# Mutating a minibinder against ribosomal protein uL13

The target is archaeal uL13, a protein of the large ribosomal subunit. Its site is mostly helical, with nonpolar and aromatic residues set among arginines and lysines.

Target sequence: MAKQLVIDANNGVLGRIAARVAKHLLGGDSIVLVNAEKLVISGDPAVTAEKYLARRRVKNKANPEHSPKWPRRPDFLVRRVIRGMLPFYSRRGRNAFKNLRVYIGIPEEFANAKLMEFEQASANLLDSKKRCTVEQLCTRMGFRLEK

Starting binder, 94 residues: SELYEKYKDLDEDELEEKIKEIVKAEFKKNKKKGNKSLKKKYDELYEEAPDEIKEELEEDGEFVAMLLLEIDDEEAQVMIATNMLMYAIVRLKQ

The predicted pose of the binder on its target:
């Protein structure tokens, strides 16, 4: 009874969405996460971006062309966060990760899909005034839309 | 590394539960202090690793560690920190 759940990430808190997605993946479900760039991170976007850029400058001197390690795309960033919540050191975690698909926007394949939301993960529940989207963070890190 | 030497002989399930207990205990003290303590434990594991494993750990471990500072969900923080430490220990055993 493996289910495919199509989750609308719009206005969801990144960490809360990712944890719930990880739990579903470990339970055997397949997850399609759409609008991943619209996930919300609490905190100051300038401070967060500065931390990533500073670490990137140090590592990039050694291997600048190995940039997949420092994702600038919203979908890759979100995949990496969810991967961190899976026991990737084991086959169980690696197999669970194979059932995850993450998209920027809503691809045509899922244009008419019934989208789910995780209400308890909504950014409307945040106390913090400072927040940014994954797209805003990635843009500060050099992300540009490509065809 | 203290974590590696103390717990390397546990099977994976027992190790996961023990590491999770340690992570929860560190976050209970103080979130900021807990993050610093857990990063130090990770860095000790990293320094013991062979060079090829160090490269692997640095790529994923540093990225995940920075996300711990930006993730504001406690359950998510415990999951990430547990998996980060587990990954390092399991790779050192191999």
């Amino acid at each position: 009874m493996a289910k495919q759940l199509v989750i609308d990430a719009n206005n969801g808190v990144l960490g809360r969405i990712a944890a719930r997605v990880a739990k579903h993946l470990l339970g055997g479900d397949s997850i399609v996460l759409v609008n991943a760039e619209k996930l919300v991170i609490s905190g100051d976007p300038a401070v967060t971006a500065e931390k990533y850029l500073a670490r990137r400058r140090v590592k990039n001197k050694a291997n600048p062309e190995h940039s997949p390690k420092w994702p600038r795309r919203p979908d890759f960033l979100v995949r990496r966060v969810i991967r961190g919540m899976l026991p990737f050191y084991s086959r169980r975690g690696r197999n669970a990760f194979k059932n995850l698909r993450v998209y920027i926007g809503i691809p045509e394949e899922f244009a008419n899909a019934k989208l789910m939301e995780f209400e308890q993960a909504s950014a409307n529940l945040l106390d913090s005034k400072k927040r940014c989207t994954v797209e805003q963070l990635c843009t500060r890190m050099g992300f540009r839309l490509e065809k | 590394s203290e974590l590696y030497e103390k717990y390397k002989d546990l099977d994976e399930d027992e190790l996961e539960e023990k590491i999770k207990e340690i992570v929860k205990a560190e976050f209970k003290k103080n979130k900021k202090k807990g993050n610093k303590s857990l990063k130090k434990k990770y860095d000790e594991l990293y320094e013991e690793a062979p060079d090829e494993i160090k490269e692997e750990l640095e790529e994923d471990g540093e990225f995940v560690a920075m996300l711990l500072l930006e993730i504001d969900d406690e359950e998510a923080q415990v999951m990430i920190a547990t998996n980060m430490l587990m990954y390092a220990i399991v790779r050192l055993k191999q």

All structures here come from modelling, and effects on binding are predicted from those structures, not measured. Each variant mutates the binder and is compared with the baseline, the best design so far. Mutations carry forward only when a variant improves on it.

## The loop between helices 4 and 5 and its flanks

The first variant is p.Ile71Leu + p.Asp72Lys + p.Ala76Leu. Ile71 rests on target Leu14 and Gly15, Asp72 grazes target Arg16, and Ala76 meets target Gly15 and Met85. The combination is predicted to be harmful. The binder shifts, Leu76 loses the alanine's contacts, and Lys72 lies beside target Arg16, suggesting crowding and charge repulsion.

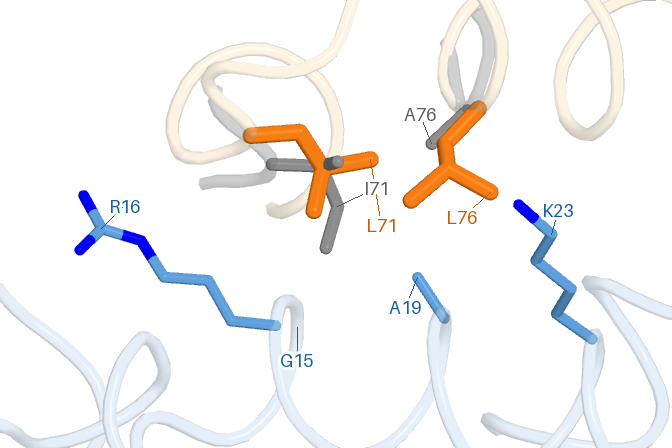
Mutations p.Ile71Leu + p.Ala76Leu (old side chains gray, new orange) near target Gly15, Arg16, Ala19 and Lys23 (blue), with the old binder overlaid on the new pose. These views use one predicted model apiece and draw its polar contacts as dashes; the discussion ignores those that don't recur across predictions.

In p.Asp60Glu + p.Met79Arg + p.Met86Phe, the original Asp60 pairs with target Arg80 and Arg83, Met79 covers target Ala19 and Met85, and Met86 touches target Tyr89. This is predicted to be very harmful. Glu60 and Phe86 keep those partners, so suspicion falls on Arg79, which brings charge to a nonpolar patch.

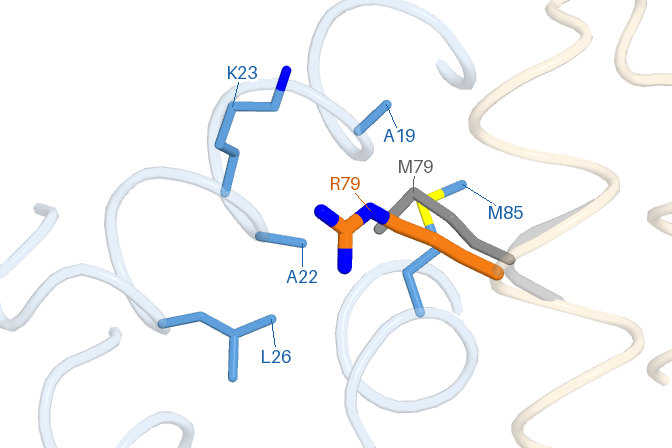
Mutation p.Met79Arg near target Ala19, Lys23 and Met85.

Binder Glu16 hydrogen-bonds to target Tyr89, which Met86 also touches, while Met66 lies against target Lys51 and Tyr52. Replacing them through p.Glu16His + p.Met66Leu + p.Met86Leu is predicted to be harmful. Leu86 stays in contact, but His16 loses the hydrogen bond and Leu66 has no stable partner; either loss could matter.

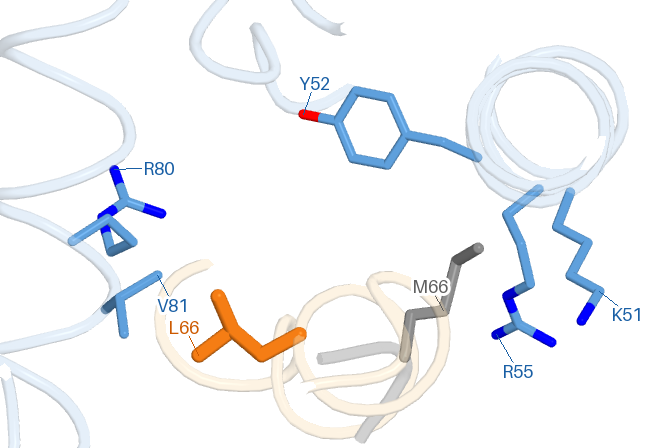
Mutation p.Met66Leu near target Lys51 and Tyr52.

Next, p.Asp72Tyr + p.Met79Glu changes the aspartate skimming target Arg16 and the methionine over target Ala19 and Met85. The pair is predicted to be severely harmful. In a shifted pose, Tyr72 occupies target Leu14, Gly15, Val81 and Met85, apparently displacing binder Ile71, while Glu79 hardly reaches the surface.

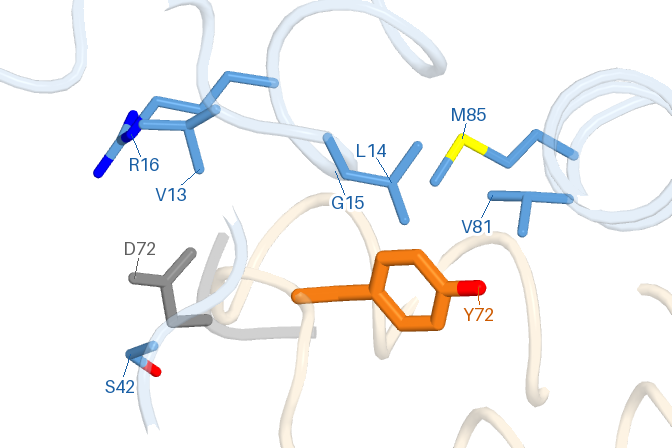
Mutation p.Asp72Tyr near target Leu14, Gly15, Val81 and Met85.

## Helix 5 and the target backbone

Variant p.Asp60Gln + p.Asn83Tyr + p.Met86Ile replaces Asp60, with its salt bridges, Asn83, which hydrogen-bonds to the backbone of target Gly84, Met85 and Leu86, and Met86 on target Tyr89. It is predicted to be very harmful. The binder cannot be placed reliably, so no contacts are available to explain why.

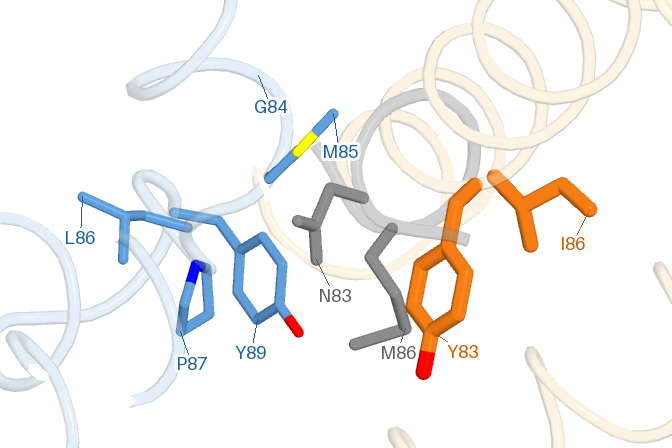
Mutations p.Asn83Tyr + p.Met86Ile, overlaid on the earlier pose, near target Gly84, Met85 and Tyr89.

With p.Asp72Ile + p.Ile80Leu + p.Asn83Asp, the same asparagine changes alongside Asp72, near target Arg16, and Ile80, on target Met85. These too are predicted to be severely harmful, and no trustworthy pose emerges. Aspartate lacks asparagine's side-chain hydrogen-bond donor, one possible cause.

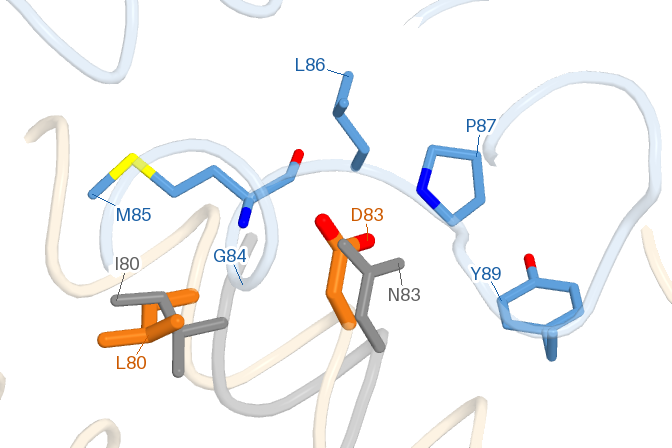
Mutations p.Ile80Leu + p.Asn83Asp near target Gly84, Met85 and Leu86.

## Helix 4 and the adjoining loop

Before p.Met66Ile + p.Glu70Thr + p.Ile71Glu, Met66 touches target Lys51 and Tyr52, Glu70 hydrogen-bonds to target Thr48, and Ile71 meets target Leu14 and Gly15. The set is predicted to be harmless, without benefit. The binder repositions: Glu71 disengages, while Ile66 finds target Trp70 and Val81 and Thr70 finds target Gly15, perhaps compensating.

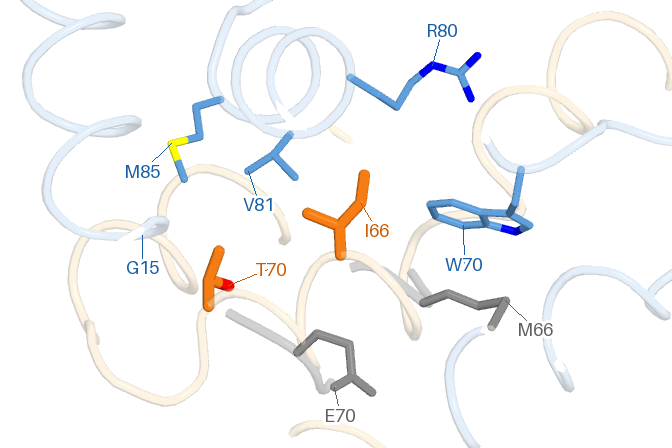
Mutations p.Met66Ile + p.Glu70Thr near target Gly15, Trp70 and Val81, with the old binder overlaid on the new pose.

Variant p.Glu58Lys + p.Asp60Glu + p.Gln77Leu alters Glu58, paired with target Lys59, Asp60, paired with target Arg80 and Arg83, and Gln77, which has no consistent partner. It is predicted to be helpful and becomes the baseline. Glu60 keeps both salt bridges and binder Asp72 gains one with target Arg16, but neither Lys58 nor Leu77 holds a target contact. The contacts do not clearly explain the gain.

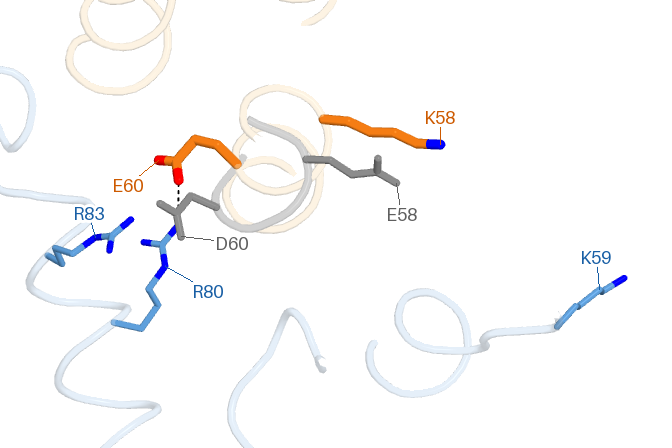
Mutations p.Glu58Lys + p.Asp60Glu near target Lys59, Arg80 and Arg83.

Binder Glu16 now engages target Tyr89 and Arg92, while Asp72 and Asp73 meet target Arg16. Introducing p.Glu16Lys + p.Asp72Glu + p.Asp73Glu is predicted to be neutral. Lys16 faces the like charge of target Arg92 and Glu72 loses the salt bridge, though a hydrogen bond from Glu73 to the target Arg16 backbone may offset this.

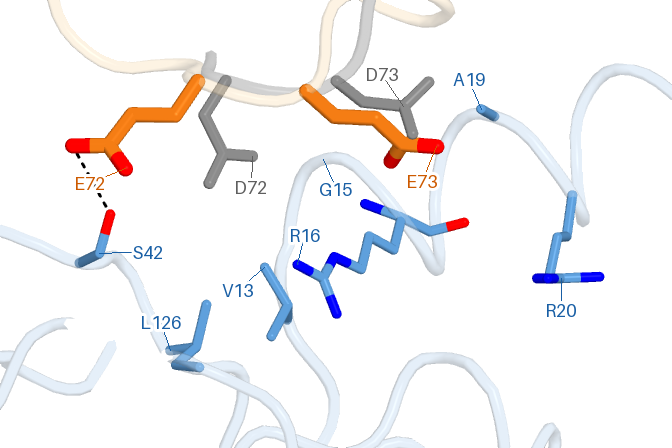
Mutations p.Asp72Glu + p.Asp73Glu near target Arg16 and Ser42.

In p.Glu70Met + p.Ile71Phe, the outgoing glutamate pairs with target Lys51 and the isoleucine touches target Gly15. Together the mutations are predicted to be helpful, and both join the baseline. Met70 reaches target Ile41 and Pro45, while Phe71 spreads over target Leu14, Gly15, Val81 and Met85. Burying more nonpolar surface probably outweighs the lost salt bridges.

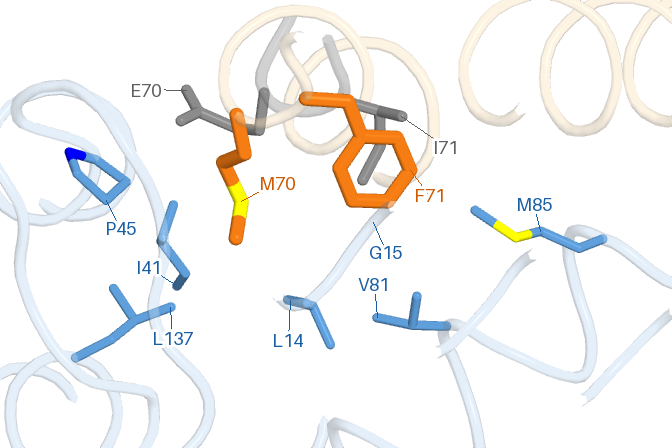
Mutations p.Glu70Met + p.Ile71Phe near target Leu14, Ile41, Pro45, Val81 and Met85.

## Around the target's aromatic residues

Variant p.Met66Phe + p.Leu69Asn + p.Tyr87Thr changes Met66, now against target Ala49, Tyr52 and Trp70, Leu69 on target Thr48, and Tyr87 on target Tyr89. It is predicted to be harmless, leaving the baseline unchanged. Asn69 and Thr87 make only glancing contact, but Phe66 extends to target Thr48, possibly balancing them.

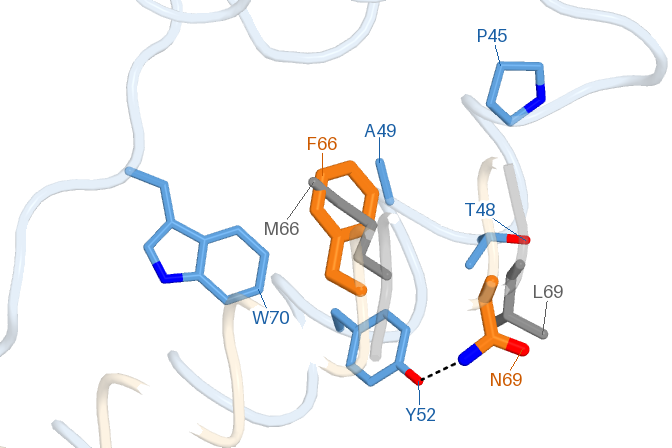
Mutations p.Met66Phe + p.Leu69Asn near target Thr48, Tyr52 and Trp70.

Binder Phe63 lies against target Trp70 and Arg80, and Glu75 pairs with target Lys23. Here p.Phe63Lys + p.Glu75Asp is predicted to be very harmful. Lys63 touches target Pro68 and brings positive charge near target Arg80, while the shorter Asp75 loses the salt bridge. Both plausibly contribute.

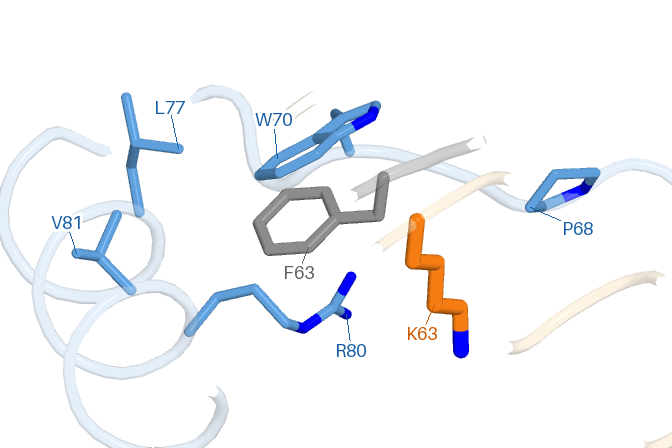
Mutation p.Phe63Lys near target Pro68, Trp70 and Arg80.

In p.Glu60Asp + p.Phe63Lys + p.Met66Ile, that phenylalanine changes with Glu60, paired with target Arg80, and Met66, on target Ala49, Tyr52 and Trp70. The result is predicted to be harmful. Asp60 and Lys63 scarcely reach the target and Ile66 loses target Ala49, suggesting a looser fit along helix 4.

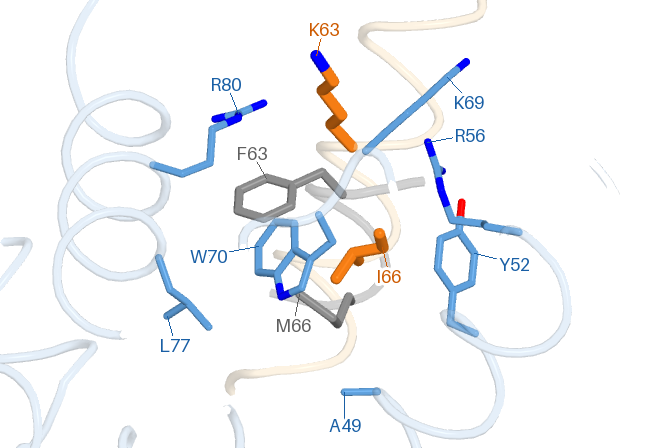
Mutations p.Phe63Lys + p.Met66Ile near target Tyr52, Trp70 and Arg80.

Variant p.Phe63Lys + p.Met70Val removes the ring from target Trp70 and Arg80 and the methionine from target Ile41 and Pro45. This is predicted to be severely harmful. Val70 touches target Tyr52 instead, Lys63 approaches target Arg80 and Arg83, and binder Glu60 loses its salt bridge. Repulsion and lost packing are likely causes.

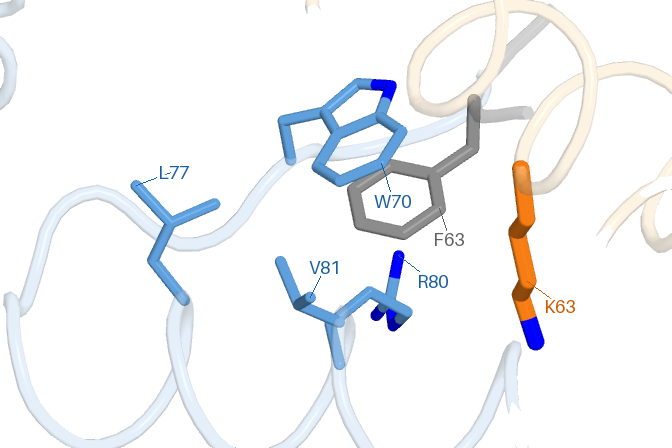
Mutation p.Phe63Lys near target Trp70, Leu77, Arg80 and Val81.

Binder Glu16 hydrogen-bonds to target Tyr89 and Leu67 rests on target Val81. Little change is predicted from p.Glu16His + p.Leu67Ile. Ile67 preserves the nonpolar contact while His16 only brushes the tyrosine, suggesting that this hydrogen bond is dispensable here.

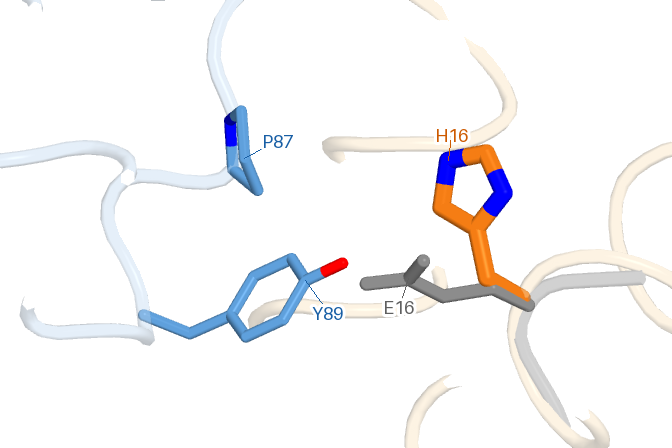
Mutation p.Glu16His near target Pro87 and Tyr89.

With p.Ile53Val + p.Met66Phe + p.Leu69Asn, an isoleucine lacking stable target contact changes alongside the pair covering target Thr48, Ala49, Tyr52 and Trp70. The variant is predicted to be harmless, with no gain. Val53 stays unengaged, and Phe66 again reaches target Thr48 as Asn69 withdraws, apparently an even trade.

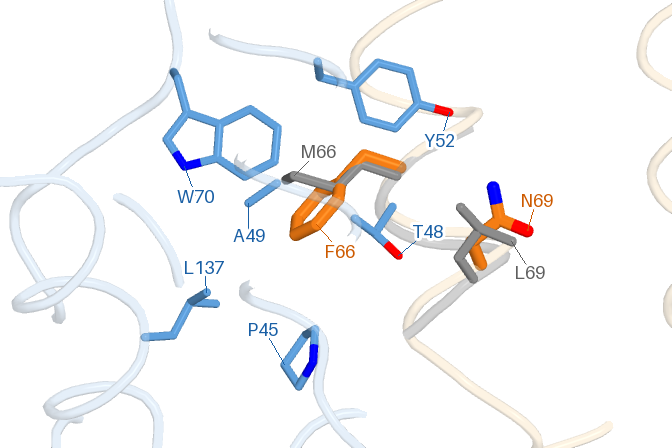
Mutations p.Met66Phe + p.Leu69Asn near target Thr48, Ala49 and Tyr52.

Variant p.Glu59Phe + p.Asn83Phe replaces a glutamate now without a partner and the asparagine bonded to the backbone of target Gly84 through Leu86. It is predicted to be neutral. Phe59 meets target Pro68, and Phe83 lies across target Met85, Leu86, Pro87 and Tyr89, so packing may substitute for hydrogen bonds.

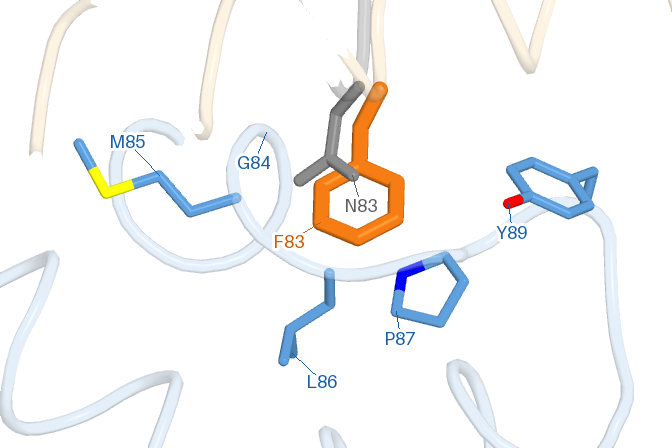
Mutation p.Asn83Phe near target Met85, Leu86, Pro87 and Tyr89.

## The whole interface

The best design carries p.Glu58Lys + p.Asp60Glu + p.Glu70Met + p.Ile71Phe + p.Gln77Leu. It is predicted to improve on the start, with a confidently modelled interface.

Final sequence: SELYEKYKDLDEDELEEKIKEIVKAEFKKNKKKGNKSLKKKYDELYEEAPDEIKEELKEEGEFVAMLLLMFDDEEALVMIATNMLMYAIVRLKQ

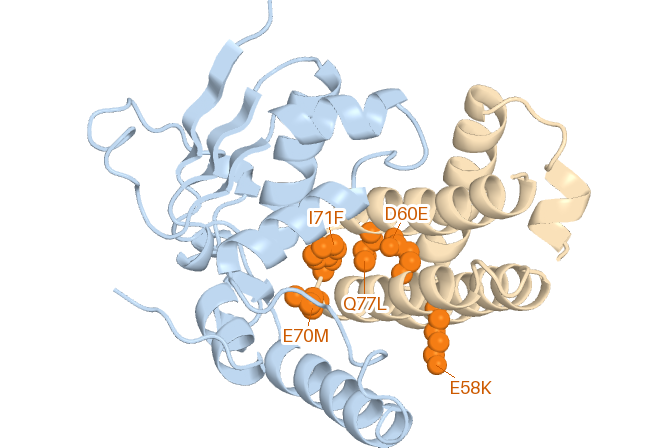
The final complex, with the target pale blue, the binder pale orange and mutated side chains as orange spheres.

The predictions favor large nonpolar side chains at binder positions 70 and 71, tested together: methionine toward target Ile41 and Pro45, and phenylalanine over target Leu14, Gly15, Val81 and Met85. They also favor keeping Phe63 against target Trp70 and Arg80, Met79 on target Ala19 and Met85, and a small residue at 76. Around these, binder acids at 60, 72 and 75 pair with target Arg80, Arg16 and Lys23, respectively.

Binder Asn83 bonds to the target backbone, although phenylalanine appears tolerated there, as it does at 66. Binder positions 16, 69 and 87 also allow some variation. The predictions disfavor variants with lysine at 63, either charge at 79, or tyrosine or aspartate at 83, though each was tried only alongside other mutations.